Changing a nanobody against a Pseudomonas DUF2441 domain-containing protein

The nanobody covers a patch of helix and loop on this Pseudomonas protein, where leucine and aromatic side chains lie among exposed backbone groups, aspartates and arginines. All structures and binding effects here are inferred by computation, and none has been measured.

Target sequence: MDLYTVDRLGALASGMECGLVEHQDINPQAIADLIKEFCPGGISRHGDRYLASMPSGDSVTDANTEMLFELVRQAKYPDRPSRYQSIFAVDTIDAARLFAGTYGNYPCNIYQLNSPGAFRADMGLLDARYSEVRKVWHANRYWQGLPHPDAQPFWEYLVPCPVVIGALV

Starting nanobody (VHH): QVQLQESGGGLVQPGGSLRLSCAASGSISDFLALGWYRQPPGKQREWVATIRISGSIKYADSVKGRFAISRDNAKNTVYLQMNDLKPEDTAVYYCNAFSPSNNSWGQGTQVTVSS

Backbone model:
């Protein structure tokens, strides 16, 4: 299956390995320990942005919703890949261009990924503009790979790091 | 859900101008991004311009300085002003209204730039 990832931050290149990183300068130590607890082995760039940092700019969802989804995953769906340890992709170039136009910070390159067995989930469930109990229901659906109950799905793929970036599209 | 309908396309000579409109069947204020995309003959659909809920506006390099996206929330309408049109701008132009839980496309409007 051919997947496409959008380089929102201008940090990707063909042949690059996107791995997990352990940050050395997080204080106090109790915070660093929490990150290790949530993400044994380190975090992806997504984890750096949403778990270890305060995200800015346009985004699919907010940091609180990202954490809510991770807590549901750890509690009920531990075999699913963590968003904090994944790179994200879509399965069509059209979807990649829409994502780049919607969320890109500058002209965005799009790269191929070859990742059979990536976990498919509906990005629409991440919409933060719902009540907390509804977001818990959406999180359960997300980790079950089910679509948003009231909307057409926008499928994304969680590709666990490490992953090698493919060709420029 | 929200339905989008483009208008304002047509045949125009190189150097000419067109204004595309995209009328929405409901409020556009709740979408995270409103955008224009185009599909040239025999090619994949490509991004043209986006106006985001934050007010941020972005353009593809090929149209910067020639095209202008705008919105009118009271009329639930998105516009694309296209100036200094070139034959390579020939395409079906699509309006998009996007949020994670609500992704809507229009049917498209044909723009043809030829002498």
């Amino acid at each position: 299956m051919d997947l496409y990832t959008v380089d929102r931050l201008g940090a990707l290149a063909s042949g690059m390995e996107c791995g997990l990183v352990e940050h050395q300068d997080i204080n106090p130590q109790a915070i660093a320990d929490l990150i290790k607890e949530f993400c044994p082995g380190g975090i992806s760039r997504h984890g750096d942005r949403y778990l270890a940092s305060m995200p800015s700019g346009d985004s699919v969802t907010d940091a609180n919703t990202e954490m809510l989804f991770e807590l549901v995953r750890q509690a009920k769906y531990p075999d699913r890949p963590s968003r904090y340890q994944s790179i994200f992709a879509v399965d069509t170039i059209d979807a990649a261009r829409l994502f780049a136009g919607t969320y890109g910070n500058y002209p965005c390159n799009i790269y191929q990924l070859n990742s059979p067995g990536a976990f498919r989930a509906d990005m629409g469930l991440l919409d933060a503009r719902y009540s907390e109990v509804r977001k818990v229901w959406h999180a359960n659906r997300y980790w079950q790979g089910l679509p948003h109950p009231d909307a057409q799905p926008f499928w994304e793929y969680l590709v666990p790091c490490p992953v090698v970036i493919g060709a420029l599209v | 859900q929200v339905q989008l309908q483009e208008s304002g396309g047509g045949l125009v000579q190189p150097g000419g101008s067109l204004r595309l409109s995209c009328a929405a069947s409901g409020s556009i204020s709740d979408f995270l991004a409103l955008g224009w995309y185009r599909q040239p003959p025999g090619k994949q659909r490509e991004w043209v311009a986006t106006i985001r809920i934050s007010g941020s506006i972005k353009y593809a390099d090929s149209v910067k300085g020639r095209f202008a996206i705008s919105r009118d929330n009271a009329k639930n309408t998105v516009y694309l002003q296209m100036n200094d049109l070139k034959p390579e701008d020939t395409a079906v132009y699509y309006c998009n209204a996007f949020s994670p839980s609500n992704n809507s496309w229009g049917q498209g409007t044909q723009v043809t730039v030829s002498s």

Numbering runs sequentially along each chain, without an antibody scheme. At the start, the binder's CDR3 reaches from target Leu98 to Tyr130, CDR2 meets target Asp58 and the backbone around Gly101, and the framework lies along the helix carrying target Ile93, Asp94 and Leu98. Each trial modifies the best design so far, which I call the incumbent.

1. Modeling suggests that, upon Ser56→Gly/Pro100→Phe, the binder loses a great deal of affinity. Binder Ser56 in CDR2 has no lasting contact, whereas Pro100 in CDR3 nestles against target Val60, Gly124 and Asp127 and makes a backbone hydrogen bond with Gly124. The variant has no reliable placement on the target. Swapping a small, rigid ring for a bulky one is the likelier cause, though the changes are not tested separately. The starting design stays.

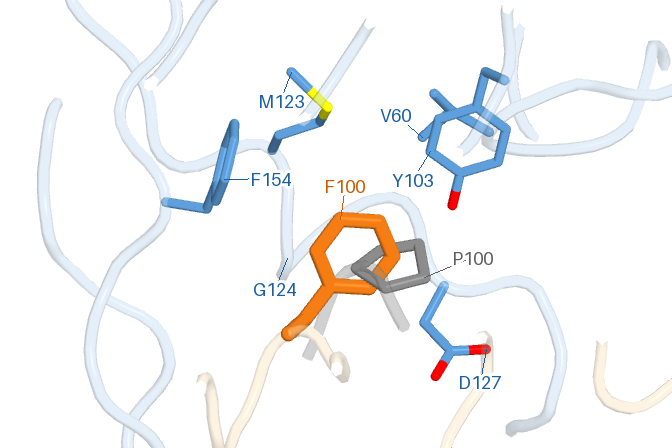
Pro100→Phe near target Val60, Gly124 and Asp127, with the old side chain gray, the new one orange and target residues blue. Only one of the repeated predictions is pictured each time, with dashes for its possible hydrogen bonds; the discussion ignores those that don't recur across predictions.

2. Against the target, the Phe98→Met form is predicted to perform far worse than the incumbent. Binder Phe98 in CDR3 sits among target Leu98, Thr102, Tyr103, Met123 and Phe154, and with methionine no dependable binding arrangement emerges. This single change suggests that hydrophobicity alone is insufficient: a flexible chain probably cannot fill the site as a flat ring does. Phe98 is retained.

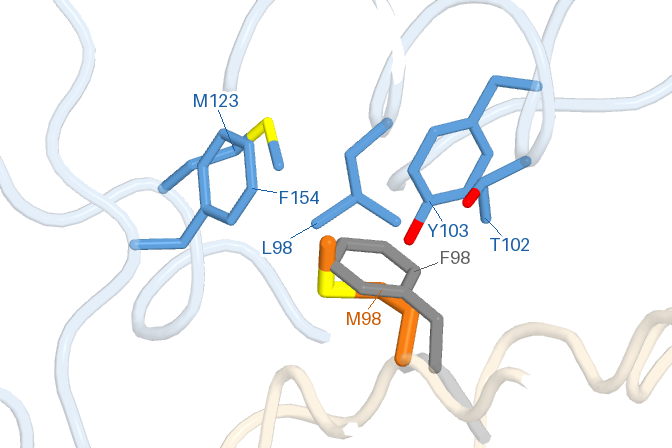
Phe98→Met with target Leu98, Thr102, Tyr103, Met123 and Phe154.

3. The binder bearing Ser101→Ile is expected to engage the target about as tightly as the incumbent does. In CDR3, isoleucine keeps serine's contacts with target Gly124 and His148 but cannot reproduce its hydrogen bonds to Asp127 and Tyr130. Binder Pro100 picks up target Met123 as Phe98 loses it, and the backbone hydrogen bonds from binder Asp30 and Pro100 disappear. The contacts do not explain why these losses cost so little. Serine stays.

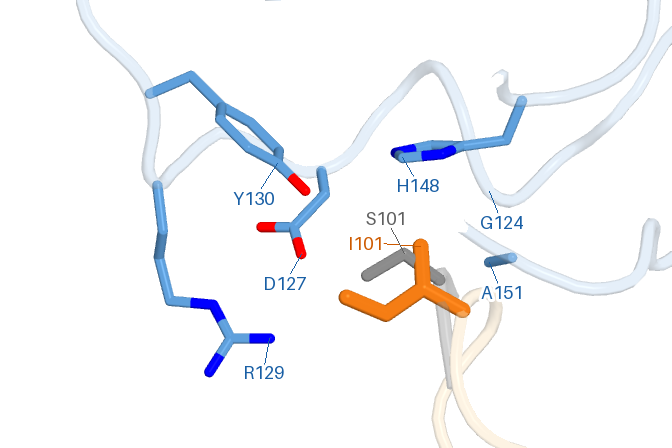
Ser101→Ile beside target Gly124, Asp127, Tyr130 and His148.

4. Carrying Arg52→Phe/Phe98→Leu, the binder forms a much weaker predicted interaction than the incumbent. Binder Arg52 in CDR2 makes a salt bridge with target Asp58, touches Tyr103 and hydrogen-bonds to the backbone of Gly101, Thr102 and Gly104. Phenylalanine can supply none of those polar bonds, while leucine removes the aromatic ring at binder position 98. Either could explain why the model finds no convincing fit, and both are dropped.

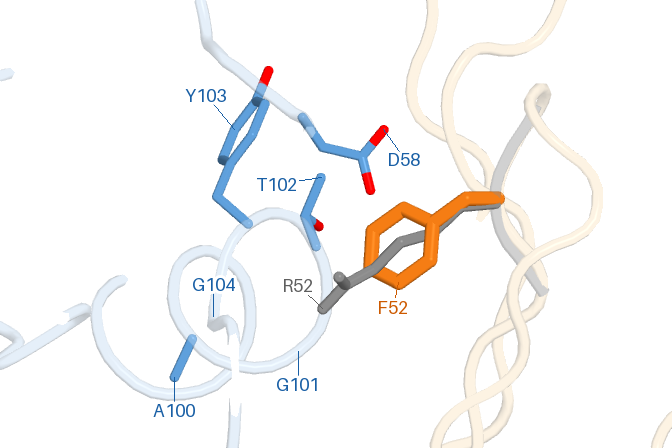
Arg52→Phe, with the variant laid onto the earlier design's pose, near target Asp58, Gly101, Thr102 and Gly104.

5. With Ile57→Leu/Pro100→Phe, modeling points to a large loss of affinity. Binder Ile57 in CDR2 has no persistent target partner, and its replacement is conservative. As in trial 1, the placement becomes uncertain once Pro100 no longer fills its spot by target Val60, Gly124 and Asp127. The shared phenylalanine is the natural suspect, and the incumbent stands.

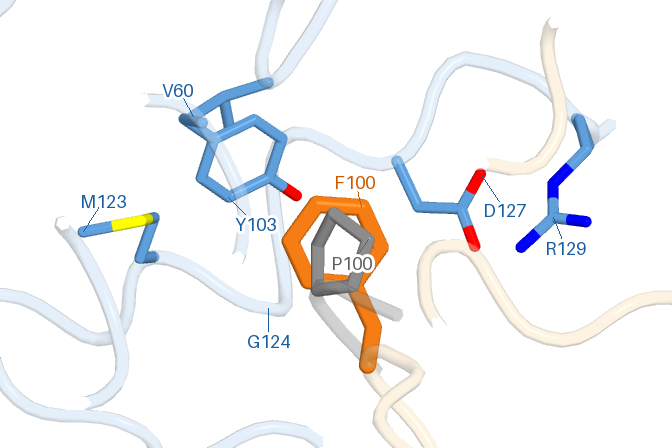
Pro100→Phe among target Val60, Met123, Gly124 and Asp127.

6. The Arg52→His/Asn103→Tyr form performs better than the incumbent in the prediction. Binder Asn103 in CDR3 only grazes target Leu98 and Phe154. Tyrosine rests against both, reaches Gln152 and hydrogen-bonds to the Pro153 backbone. Binder His52 hydrogen-bonds to target Asp58 and the Thr102 backbone, giving up arginine's salt bridge and wider reach. Elsewhere, binder Ser99 gains a hydrogen bond to target Arg129, and Ala33 leaves Thr102. The added aromatic surface plausibly drives the gain, although this pair cannot establish that. Both changes enter the new incumbent.

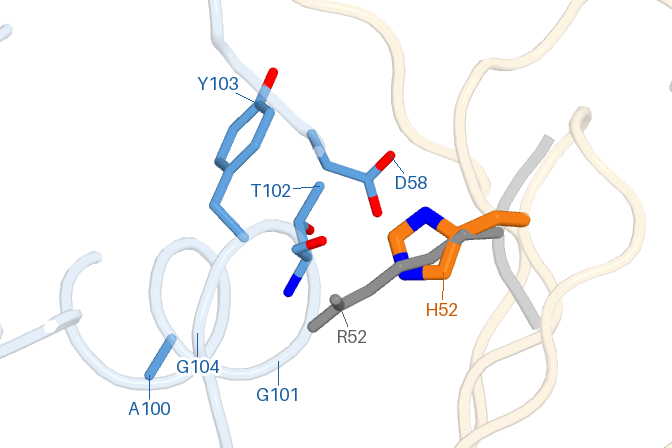
Arg52→His next to target Asp58, Gly101, Thr102 and Gly104.

7. The binder bearing Lys58→Trp/Pro100→Leu is computed to hold the target less tightly than the incumbent does. Binder Lys58 in CDR2 hydrogen-bonds to the target Gly104 backbone, whereas tryptophan only brushes Gly104 and Asp58. Leu100 keeps proline's contacts with target Val60 and Asp127 and adds Met123. Binder Leu32 and Ala33 gain contact with target Thr102, but His52 loses it, and Ser99 loses its bond to Arg129. Extra nonpolar contact apparently fails to repay the missing hydrogen bonds. Neither change is kept.

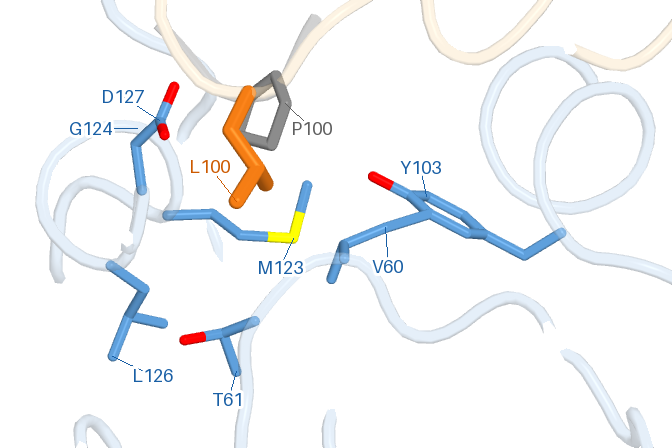
Pro100→Leu with target Val60, Met123 and Asp127.

8. Carrying Asp30→Glu/Pro100→Gln, the binder is predicted to interact far more weakly than the incumbent, with no trustworthy position on the target. Binder Asp30 in CDR1 bonds to target Arg129 through its backbone, which glutamate could in principle preserve. Glutamine puts a flexible polar chain where proline meets target Val60 and Asp127. I suspect proline's compact shape and backbone restraint matter, though every replacement so far has had a companion change. The incumbent remains.

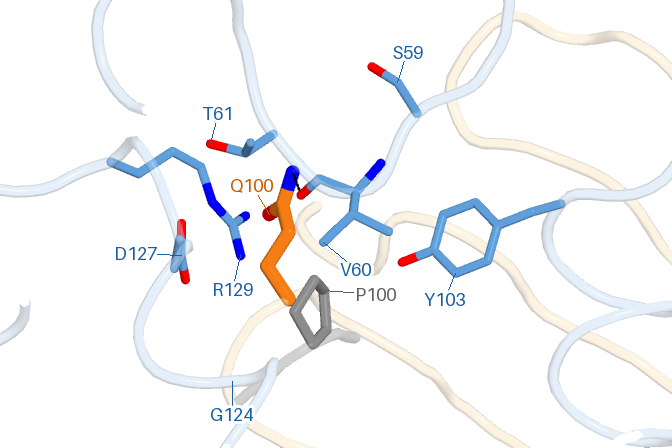
Pro100→Gln near target Val60, Gly124 and Asp127.

9. Modeling suggests that Leu32→Asp/Ser99→Arg brings a large gain in affinity. In CDR1, binder Leu32 simply touches target Tyr103, while aspartate hydrogen-bonds to it and forms a salt bridge with Arg129. In CDR3, Arg99 trades serine's hydrogen bond to target Arg129 for a salt bridge with Asp127. It also lies against Arg129, a like charge that the new aspartate may help offset. Binder Asp30 loses its backbone bond to Arg129. Matching both target charges is a reasonable explanation, with the credit belonging to the pair. This becomes the incumbent.

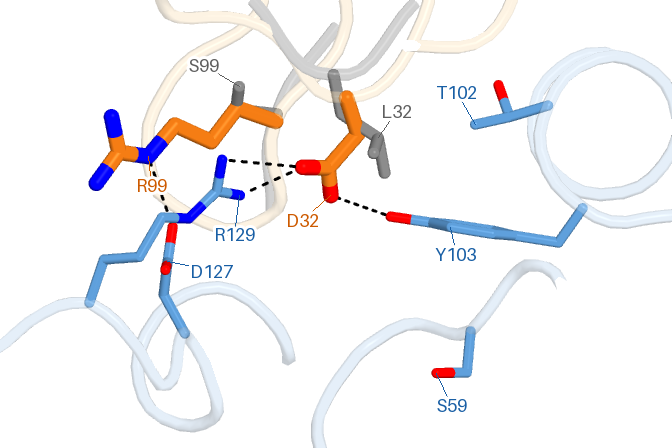
Leu32→Asp/Ser99→Arg with target Tyr103, Asp127 and Arg129.

10. Against the target, the Thr50→Leu/Ser101→Arg form is expected to do worse than the incumbent. Binder Thr50 in CDR2 hydrogen-bonds to the target Gly101 backbone, which leucine can only lean against. Arg101 makes a salt bridge with target Asp127 and still hydrogen-bonds to Tyr130. Despite some added nonpolar contact, hydrogen bonds vanish between binder Tyr37, Gln44 and His52 and target Leu98, Arg97 and Asp58, respectively. The binder may be seated slightly differently, at a cost the salt bridge does not cover. Both changes are discarded.

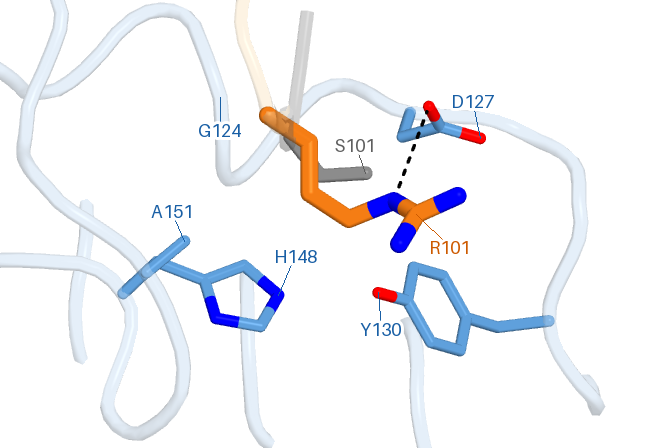
Ser101→Arg alongside target Asp127, Tyr130 and His148.

11. The binder bearing Ser56→Asn engages the target about as tightly as the incumbent does, according to the model. By now binder Ser56 in CDR2 hydrogen-bonds to target Asp58, and asparagine does the same. Either small polar side chain seems adequate, so serine remains.

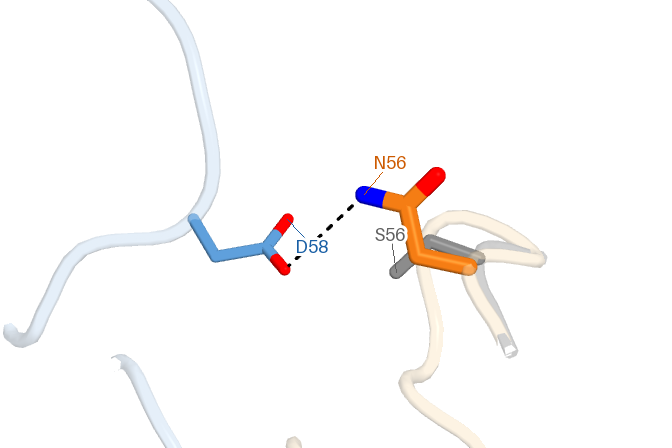
Ser56→Asn beside target Asp58.

12. Carrying His52→Arg, the binder forms a stronger predicted interaction than the incumbent. Histidine at this stage contacts only target Asp58. Arginine restores the salt bridge there, the contact with Tyr103 and the hydrogen bonds to the Gly101, Thr102 and Gly104 backbone. Binder Asp30 regains its bond to target Arg129, while Lys58 and Pro100 lose their bonds to the target backbone. Arginine's length and charge appear to suit this cluster of acceptors, which also suggests that the tyrosine carried trial 6. The reversion is adopted.

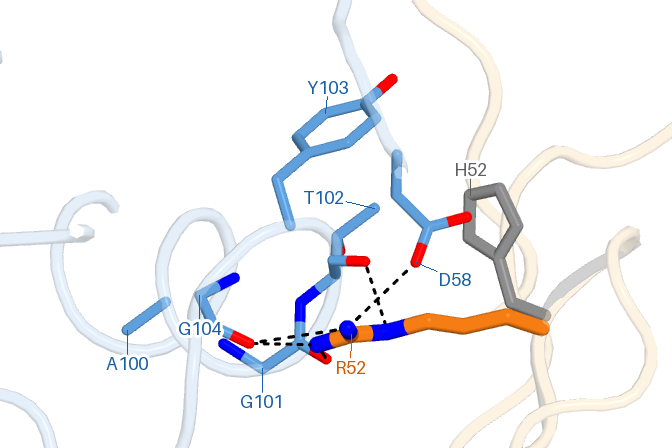
His52→Arg with target Asp58, Gly101, Thr102, Tyr103 and Gly104.

13. Upon Asn96→Gly/Ser101→Tyr, the modeled affinity falls sharply, and no well-defined complex results. In CDR3, binder Asn96 touches target Leu98, and Ser101 hydrogen-bonds to Asp127 and Tyr130. Since isoleucine was tolerated at 101 earlier, losing serine's hydroxyl is an unlikely full explanation. Tyrosine may be too large, or glycine may loosen the base of the loop. Neither is carried forward.

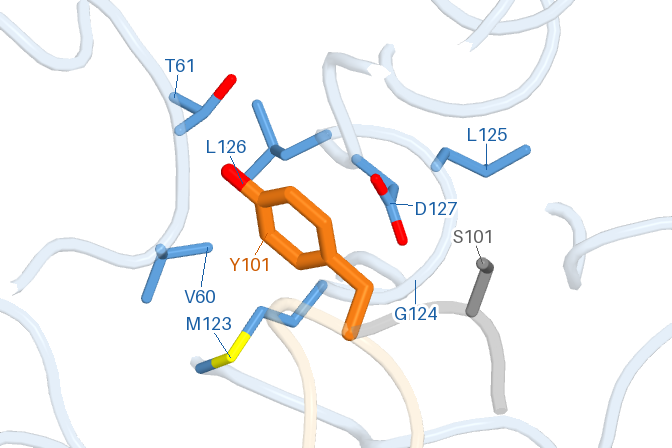
Ser101→Tyr, with the variant laid onto the earlier design's pose, near target Val60, Gly124 and Asp127.

14. The Arg52→Ile/Ser54→Ala form is predicted to perform worse than the incumbent. In CDR2, isoleucine makes only glancing contact with target Asp58 and Thr102, and alanine loses serine's faint touch on Asp58. Binder Lys58 steps in to bond with the target Gly101 and Gly104 backbone, but the bond from binder Asp30 to Arg129 goes. Losing arginine's polar network is the probable cause, in keeping with trial 12. The incumbent holds.

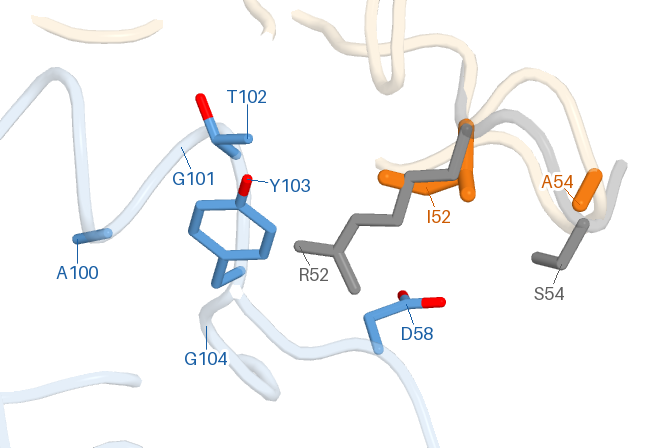
Arg52→Ile/Ser54→Ala near target Asp58, Gly101, Thr102 and Gly104.

15. The binder bearing Tyr103→Phe is expected to bind about as tightly as the incumbent. The CDR3 ring still lies against target Gln152 and Phe154. It now touches Pro153 without hydrogen-bonding to it, and bonds to Gln152 through the binder backbone. Binder Gln1 loses its hydrogen bond to Gln152. The ring seems to matter more than the hydroxyl, and tyrosine stays.

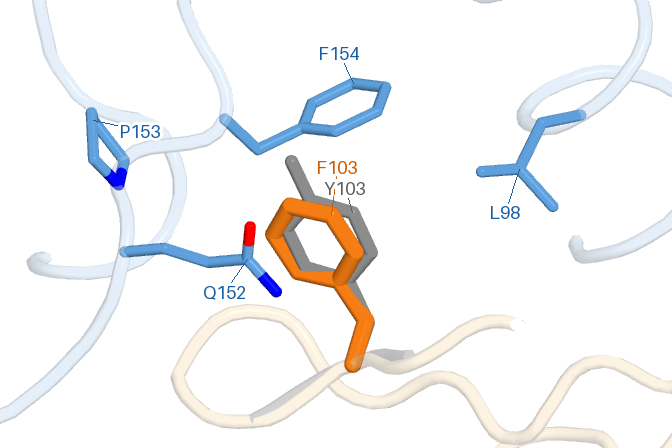
Tyr103→Phe with target Leu98, Gln152, Pro153 and Phe154.

The best design overall comes from trial 12. It differs from the start by Leu32→Asp/Ser99→Arg/Asn103→Tyr and is predicted to bind far better.

Final sequence: QVQLQESGGGLVQPGGSLRLSCAASGSISDFDALGWYRQPPGKQREWVATIRISGSIKYADSVKGRFAISRDNAKNTVYLQMNDLKPEDTAVYYCNAFRPSNYSWGQGTQVTVSS

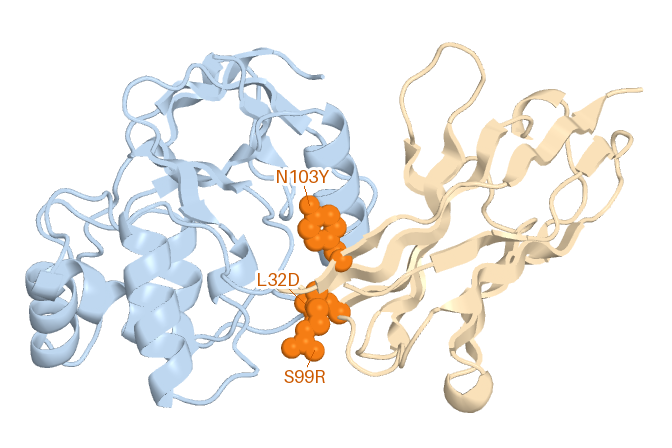
The whole final complex, with the target pale blue, the binder pale orange and side chains that differ from the start as orange spheres.

For this target, the predictions favor aromatic rings at two binder positions: phenylalanine at 98, against target Leu98, Thr102, Tyr103 and Phe154, and tyrosine or phenylalanine at 103, by Gln152 and Phe154. They favor binder Arg52 for target Asp58 and the nearby backbone, and binder Asp32 together with Arg99 for target Arg129 and Asp127. Framework residues Tyr37, Gln44, Arg45, Trp47 and Trp105 also line the interface, but go untested.

The predictions argue for keeping binder Pro100 and against methionine at 98 or hydrophobic residues at 52. Binder Thr50 and Lys58 are best left polar, although the evidence for these, as for Pro100 and the hydrophobic swaps at 52, comes from paired changes. There is some latitude at 56, for serine or asparagine, and at 101, for serine or isoleucine, while the variants with larger side chains at 101 both fare worse.